Scientist: The target is a carboxymuconolactone decarboxylase family protein from Turicibacter sanguinis, possibly just one domain. The site is mostly helical, and the binder is an antibody Fv.

Target: MSEFYKSGPAETKHINYWLATNYFGDYYTRRVLDLKQREMLTFCFLAALGDCEPQLTSHAVANMRIGNDKLFLIDIVSACLPFIGYPRSLNAIRCIQQASK

Starting Fv: VH: EVQLQQSGPELVKPGASVKISCKASGYTFTDHLMNWVKQSPEKSLEWIGEMYPENGHTTYNQNFKAKATLTVDQSSSTAYMQLKSLTSEDSAVYYCARNLYVGDDDPNFYMDVWGTGTTVTVSS VL: DIQMTQSPASLSASVGATVTITCRTSENIYNKLAWYQQRQGKSPQLLVYAASNLADGVPSRFSGSGSGTQYSLKINSLQSEDVARYYCQHSYLLPWTFGGGTQLEIK

Predicted complex (target, then binder):
Amino acid sequence: MSEFYKSGPAETKHINYWLATNYFGDYYTRRVLDLKQREMLTFCFLAALGDCEPQLTSHAVANMRIGNDKLFLIDIVSACLPFIGYPRSLNAIRCIQQASK
Amino acid sequence: EVQLQQSGPELVKPGASVKISCKASGYTFTDHLMNWVKQSPEKSLEWIGEMYPENGHTTYNQNFKAKATLTVDQSSSTAYMQLKSLTSEDSAVYYCARNLYVGDDDPNFYMDVWGTGTTVTVSS
Amino acid sequence: DIQMTQSPASLSASVGATVTITCRTSENIYNKLAWYQQRQGKSPQLLVYAASNLADGVPSRFSGSGSGTQYSLKINSLQSEDVARYYCQHSYLLPWTFGGGTQLEIK
Repeated sequence: MSEFYKSGPAETKHINYWLATNYFGDYYTRRVLDLKQREMLTFCFLAALGDCEPQLTSHAVANMRIGNDKLFLIDIVSACLPFIGYPRSLNAIRCIQQASK
Repeated sequence: EVQLQQSGPELVKPGASVKISCKASGYTFTDHLMNWVKQSPEKSLEWIGEMYPENGHTTYNQNFKAKATLTVDQSSSTAYMQLKSLTSEDSAVYYCARNLYVGDDDPNFYMDVWGTGTTVTVSS
Repeated sequence: DIQMTQSPASLSASVGATVTITCRTSENIYNKLAWYQQRQGKSPQLLVYAASNLADGVPSRFSGSGSGTQYSLKINSLQSEDVARYYCQHSYLLPWTFGGGTQLEIK
């Protein structure tokens, strides 16, 4: 567990570090950020991580249930596009559309 | 201890409205979504909708959108459901239920605490 | 809507027996399934969440399993206090839906 962020390709180690610190720092984020803000951030992290479409769809549902609606999530993905690229952005849009049916 | 105390039984006439209360205690009311569930006399369960008490956001089952209105009073930690235009098909036990939010990377929303139940009887 | 087909509708077994209740779903729900127990005249209580995790205070003779579209609740060493109605429920896509329920009796 403590070595999780050191595993994987060198080009993704910063993402693994983020995942490890957010898991262990979850107490602090829950004290500072409300549920809407935490769900928005988690959605963004999963969109960037990739290969987690069931989780991403479930978090889109979770976001919509608490007031981060479809258009807001699409705007968030649009803001992320320069950093995560087209394939992950289109995948995230697909998951948002599935969650809103 | 987490508790959801519901208002007492209601005997009402067709066409009337009823407002059911659900008072929460033992936890931070605004940290959890509140659900409402109908249990028919045949014991089937139907999800009516849910409310996020922090901001008042509601999500309804489409089948109940014209029937039910969900509200909250944060200052008293109380959720409300109003049912309108009652018919005999609305005779049921109604439960409020808190979500168990397991909000890590895979959200799981389950109803971990259920209210005491409110029996609504619609008589002609 | 995701349909939940629960079987059997009723079940009778002796104290000490092992029983299994099944819940089938119309599409993959990715283990986002809960089991509830409702004793006569009482509110439902959560037994299992995320398909296989026991809720706090639930005896270890209860277990949940399954994946995809098929899930089961198993009760080992059945006891008289287990007489109740059992429901499955999914939490994948709105609306949340429940199985039709299983009435468990002691014979």

Colleague: All structures and outcomes here are computed, not measured. Numbering runs sequentially along each chain. HC and LC mark the antibody's heavy and light chains, and unprefixed residues belong to the target. The starting design, our first baseline, places its loops around R65 and I66, with HC CDR3 reaching toward E39 and H59.

Scientist: Is HC Y52I + HC N55L an improvement over the baseline?

Colleague: No, it's predicted to be a large step backward. In CDR2, HC Y52 rests against L35 and I66, while HC N55 hydrogen-bonds to the I66 backbone. The replacements give up an aromatic ring and a polar amide, either of which may matter. The variant has no reliable placement, so its contacts can't be read.

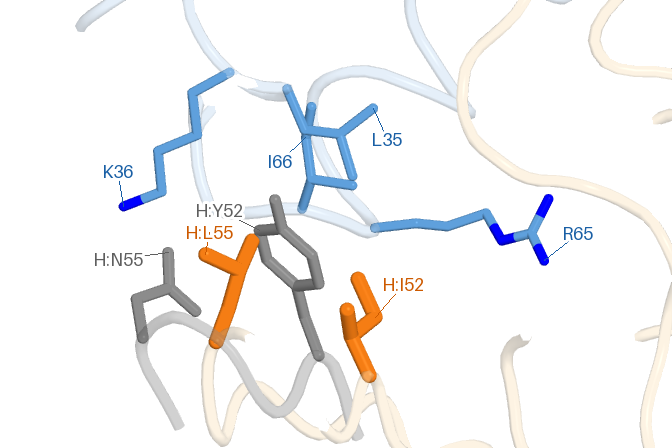
HC Y52I + HC N55L near L35, K36, R65 and I66, with old side chains gray, new ones orange and target residues blue. In every panel, a dashed line is a polar contact in that particular model; a bond that most other predictions lack is treated as absent in the text.

Scientist: Does HC E50Y + HC G103S + HC F109Y + LC Y92R weaken or strengthen binding?

Colleague: It weakens predicted binding greatly, leaving the docking uncertain. Tyrosine cannot keep HC E50's salt bridge to R65, and HC F109 gains a hydroxyl where it meets A62 and R65. HC G103 only grazes E39, as LC Y92 does the surface around T57. No single edit can be blamed.

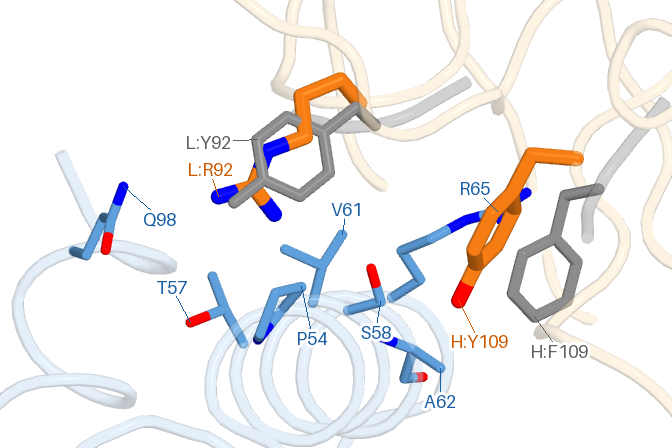
LC Y92R and HC F109Y laid onto the earlier pose, near T57, V61, A62 and R65.

Scientist: Could HC Y52P + HC P107F boost binding?

Colleague: No, it's expected to reduce binding. HC P52 still touches L35 and I66. But HC P107, in CDR3, nestles against S58, H59 and A62, whereas phenylalanine keeps only H59, perhaps because it is too bulky. New CDR2 hydrogen bonds appear, while HC N99's bond to R65 and HC D104's salt bridge to R30 disappear.

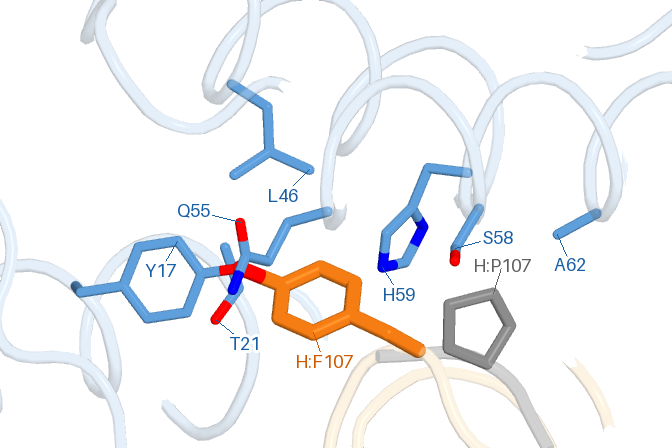
HC P107F near S58, H59 and A62.

Scientist: Is HC E50Y + HC N99H + HC P107T + LC L94F harmful or helpful?

Colleague: Very harmful, by prediction, with no dependable pose. HC E50 and HC N99 both bond to R65, and LC L94 brushes it. Larger rings at all three might crowd that arginine, though replacing HC P107 could also contribute.

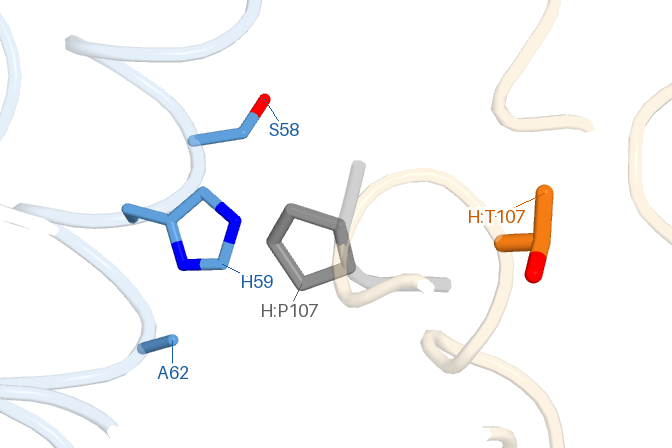
HC P107T laid onto the earlier pose, near S58, H59 and A62.

Scientist: Would ordering HC T59G + HC D104V give me a better binder?

Colleague: No, a worse one is predicted. Glycine gives up HC T59's faint contact with R65. Valine keeps HC D104's backbone bond to H59 and removes a negative charge near D26, but cannot form the R30 salt bridge. HC N99 also lets go of R65.

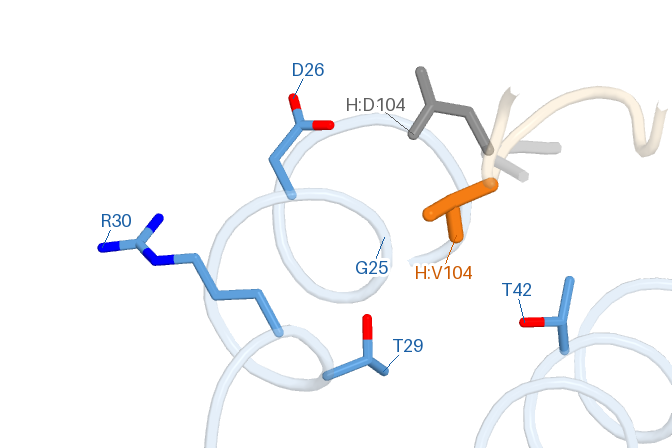
HC D104V near D26, T29 and R30.

Scientist: What does HC G103T + LC L93F do to affinity?

Colleague: It lowers predicted affinity. LC L93, in CDR3, lightly touches T57, V61, Q98 and A99, and phenylalanine settles against A99. HC T103 loses glycine's glancing contact with E39, and the bonds from HC N99 to R65 and HC D104 to R30 vanish. Threonine may restrict the loop's shape.

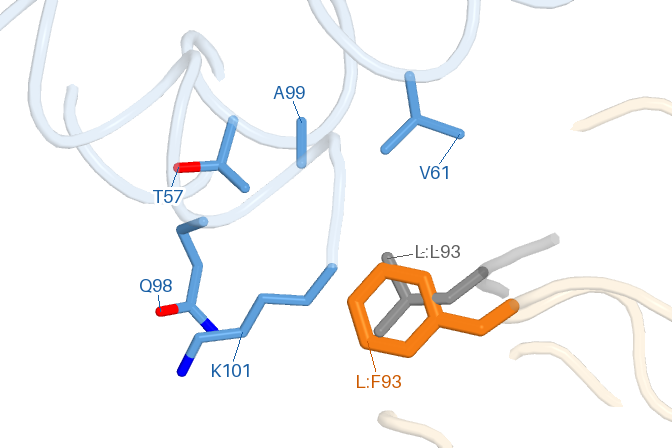
LC L93F near T57, V61, Q98 and A99.

Scientist: Does HC H57S + LC P95S improve on the baseline?

Colleague: Yes, it's a predicted improvement and becomes the baseline. HC H57 bonds to the M64 backbone and lies across R65 through G67, while the smaller serine bonds to the G67 backbone. LC 95 makes no lasting contact either way, but the pose shifts and neighboring LC L94 now engages M64 and R65. Either edit might allow this reseating. The HC N99 bond and HC D104 salt bridge go here too, so neither appears essential.

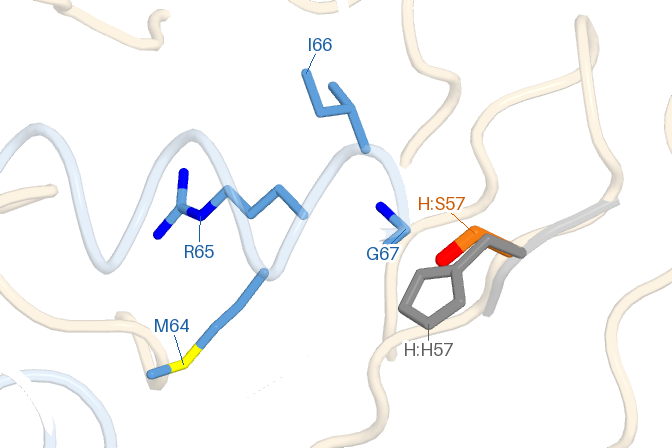
HC H57S near M64, R65, I66 and G67, with the old binder laid onto the new pose.

Scientist: Does HC D104L + LC L93P strengthen or weaken binding?

Colleague: It weakens modelled binding. HC D104 now only skims E39 and H59, and leucine adds a backbone bond to H59. Proline keeps LC L93's backbone bond to R65 and its A99 contact, but loses Q98. The pose moves, gaining bonds to S58 while losing contacts with G67, P54 and T57.

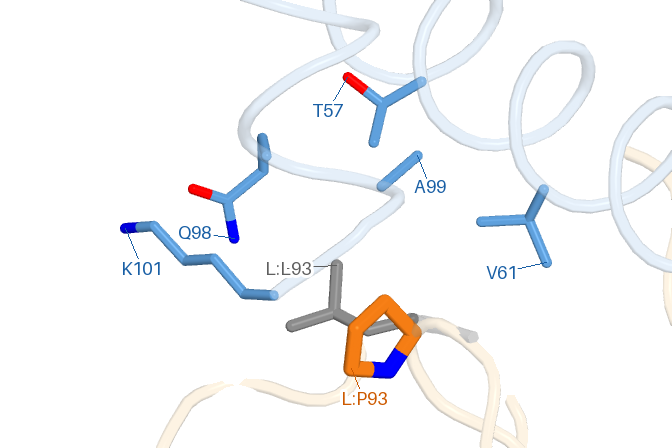
LC L93P near T57, V61, Q98 and A99.

Scientist: Could HC D106H + HC N108T boost binding?

Colleague: No, the prediction is reduced binding. HC D106 grazes S58 and H59, whereas histidine lies against Q55 in a shifted pose. HC 108 has no persistent contact before or after. These contacts don't explain the decline.

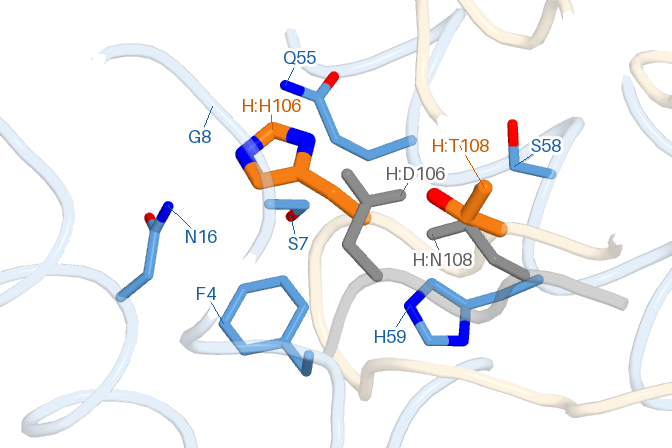
HC D106H + HC N108T near Q55, S58 and H59.

Scientist: Is HC F109K helpful or harmful?

Colleague: Harmful, the prediction says. The phenyl ring lies against A62 and R65. Lysine loses A62 and puts a positive charge beside the arginine, which probably repels it. As the pose shifts, HC N99 regains R65, but hydrogen bonds to E39 and H59 break, as does LC L94's to R65.

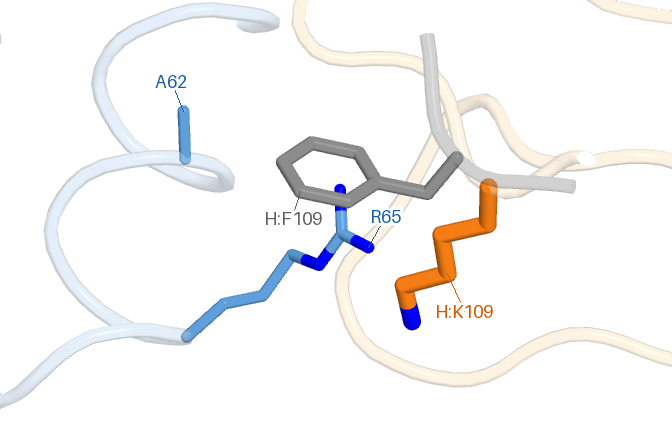
HC F109K near A62 and R65.

Scientist: Would HC Y101Q + HC N108F give me a better binder?

Colleague: No, it's expected to be worse. HC Y101, in CDR3, presses against L35 and E39 and hydrogen-bonds to E39. The shorter, flexible glutamine holds neither, and HC 108 stays out of steady contact. Losing tyrosine is the likelier cause, though it isn't isolated.

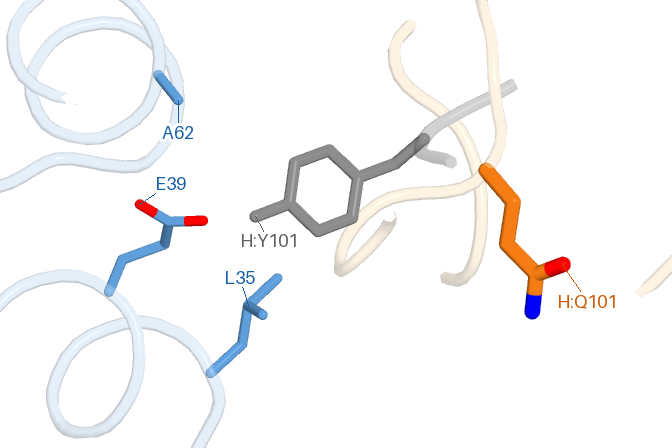
HC Y101Q near L35, E39 and A62.

Scientist: What does LC L94I do to affinity?

Colleague: It raises predicted affinity and is carried forward. Both side chains touch M64, R65 and S100, with backbone bonds to R65 and A99. Elsewhere, the HC V102 backbone gains a bond to R30. Isoleucine branches closer to the backbone and may steady the loop, but the unchanged local contacts leave the reason open.

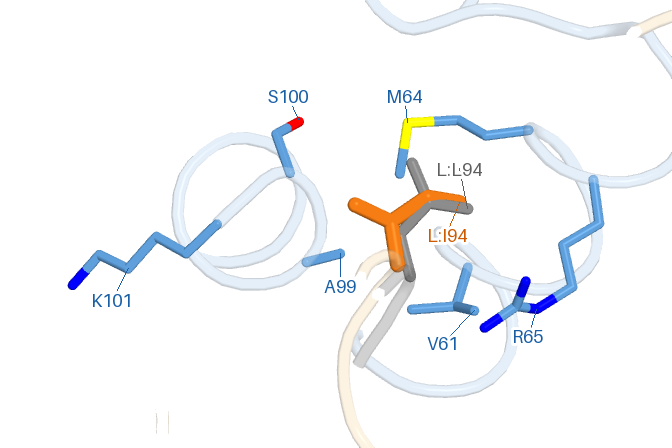
LC L94I near M64, R65, A99 and S100.

Scientist: Is HC E50S + HC L100P + HC D106E + LC W96L an improvement?

Colleague: Yes, a predicted improvement, and the new baseline. HC 50 gives up its R65 salt bridge and LC 96 its packing there, leaving only light contact. Meanwhile HC T59 bonds to R65, and HC S57 bonds to its backbone and touches I66. Smaller neighbors may let the arginine settle differently.

HC 106 goes from skimming H59 to resting on Q55, although histidine reached Q55 in a poorer variant. HC 100 still makes no stable contact. HC Y101 loses L35, and HC V102 loses R30. The credit belongs to the combination.

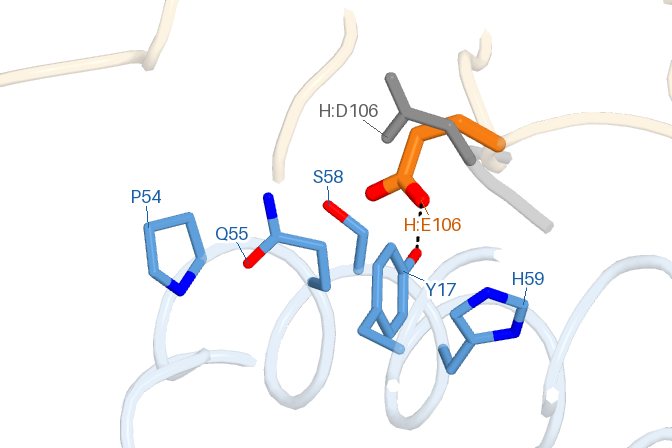
HC D106E near Q55, S58 and H59.

Scientist: Does HC P107N weaken or strengthen binding?

Colleague: It weakens predicted binding. Asparagine hydrogen-bonds to H59 but abandons proline's contacts with S58 and A62. LC L96 closes on R65, while CDR2 loses contacts with L35, R65 and I66. Together with the phenylalanine and threonine variants, this suggests a preference for proline's compact, rigid ring.

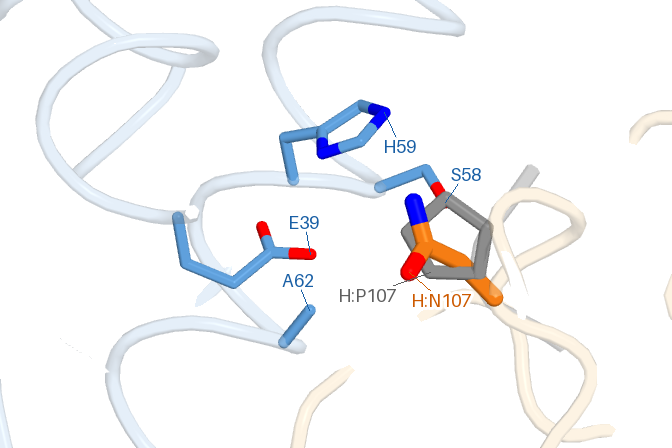
HC P107N near S58, H59 and A62.

Scientist: Could LC L93P alone boost binding?

Colleague: No, predicted binding falls sharply. LC L93 bonds to R65 through its backbone and rests against Q98 and K101. Proline loses that bond and merely brushes T57, V61 and Q98. Despite gains elsewhere, HC T59's bond to R65 and LC E27's to Q98 also break. Both variants with proline here loosen the Q98 contact, so leucine's reach or backbone freedom may matter.

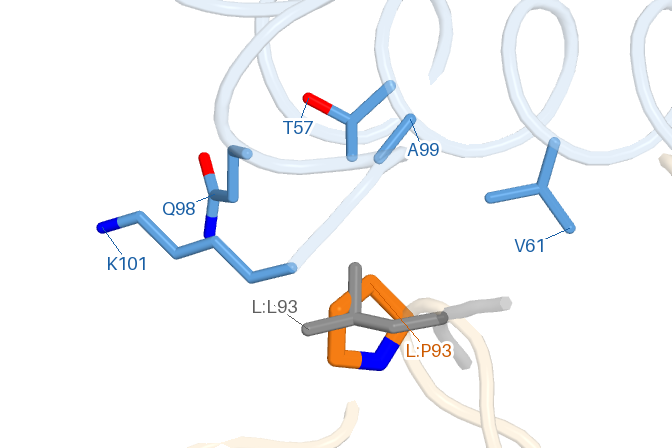
LC L93P near T57, V61, Q98 and K101.

Scientist: Which design is best overall?

Colleague: The one carrying HC E50S + HC H57S + HC L100P + HC D106E + LC L94I + LC P95S + LC W96L. It is predicted to bind far better than the start, with a confidently modelled interface.

Final Fv: VH: EVQLQQSGPELVKPGASVKISCKASGYTFTDHLMNWVKQSPEKSLEWIGSMYPENGSTTYNQNFKAKATLTVDQSSSTAYMQLKSLTSEDSAVYYCARNPYVGDDEPNFYMDVWGTGTTVTVSS VL: DIQMTQSPASLSASVGATVTITCRTSENIYNKLAWYQQRQGKSPQLLVYAASNLADGVPSRFSGSGSGTQYSLKINSLQSEDVARYYCQHSYLISLTFGGGTQLEIK

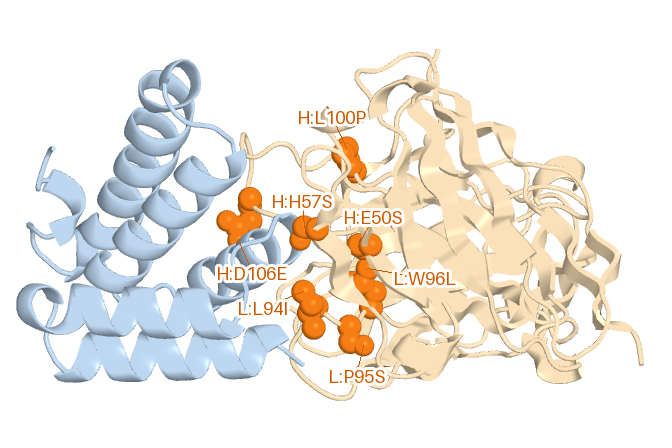
The final complex, with the target pale blue, the binder pale orange and side chains that differ from the start as orange spheres.

Scientist: So what does this target want from a binder?

Colleague: The predictions favor surrounding R65 with neutral hydrogen-bonding partners and hydrophobic packing, supplied by HC T59, HC F109 and the backbones of LC L93 and LC I94. A salt bridge there appears dispensable. Branched aliphatic side chains suit those LC positions, facing V61, M64 and Q98 through K101.

They also favor tyrosine at HC 101 for E39, proline at HC 107 against S58, H59 and A62, and keeping HC Y52 and HC N55 beside I66. Smaller residues at HC 50, HC 57 and LC 96 are favored, though only as parts of combinations. Avoid positive charge at HC 109, proline at LC 93, and trading HC P107's packing for a hydrogen bond.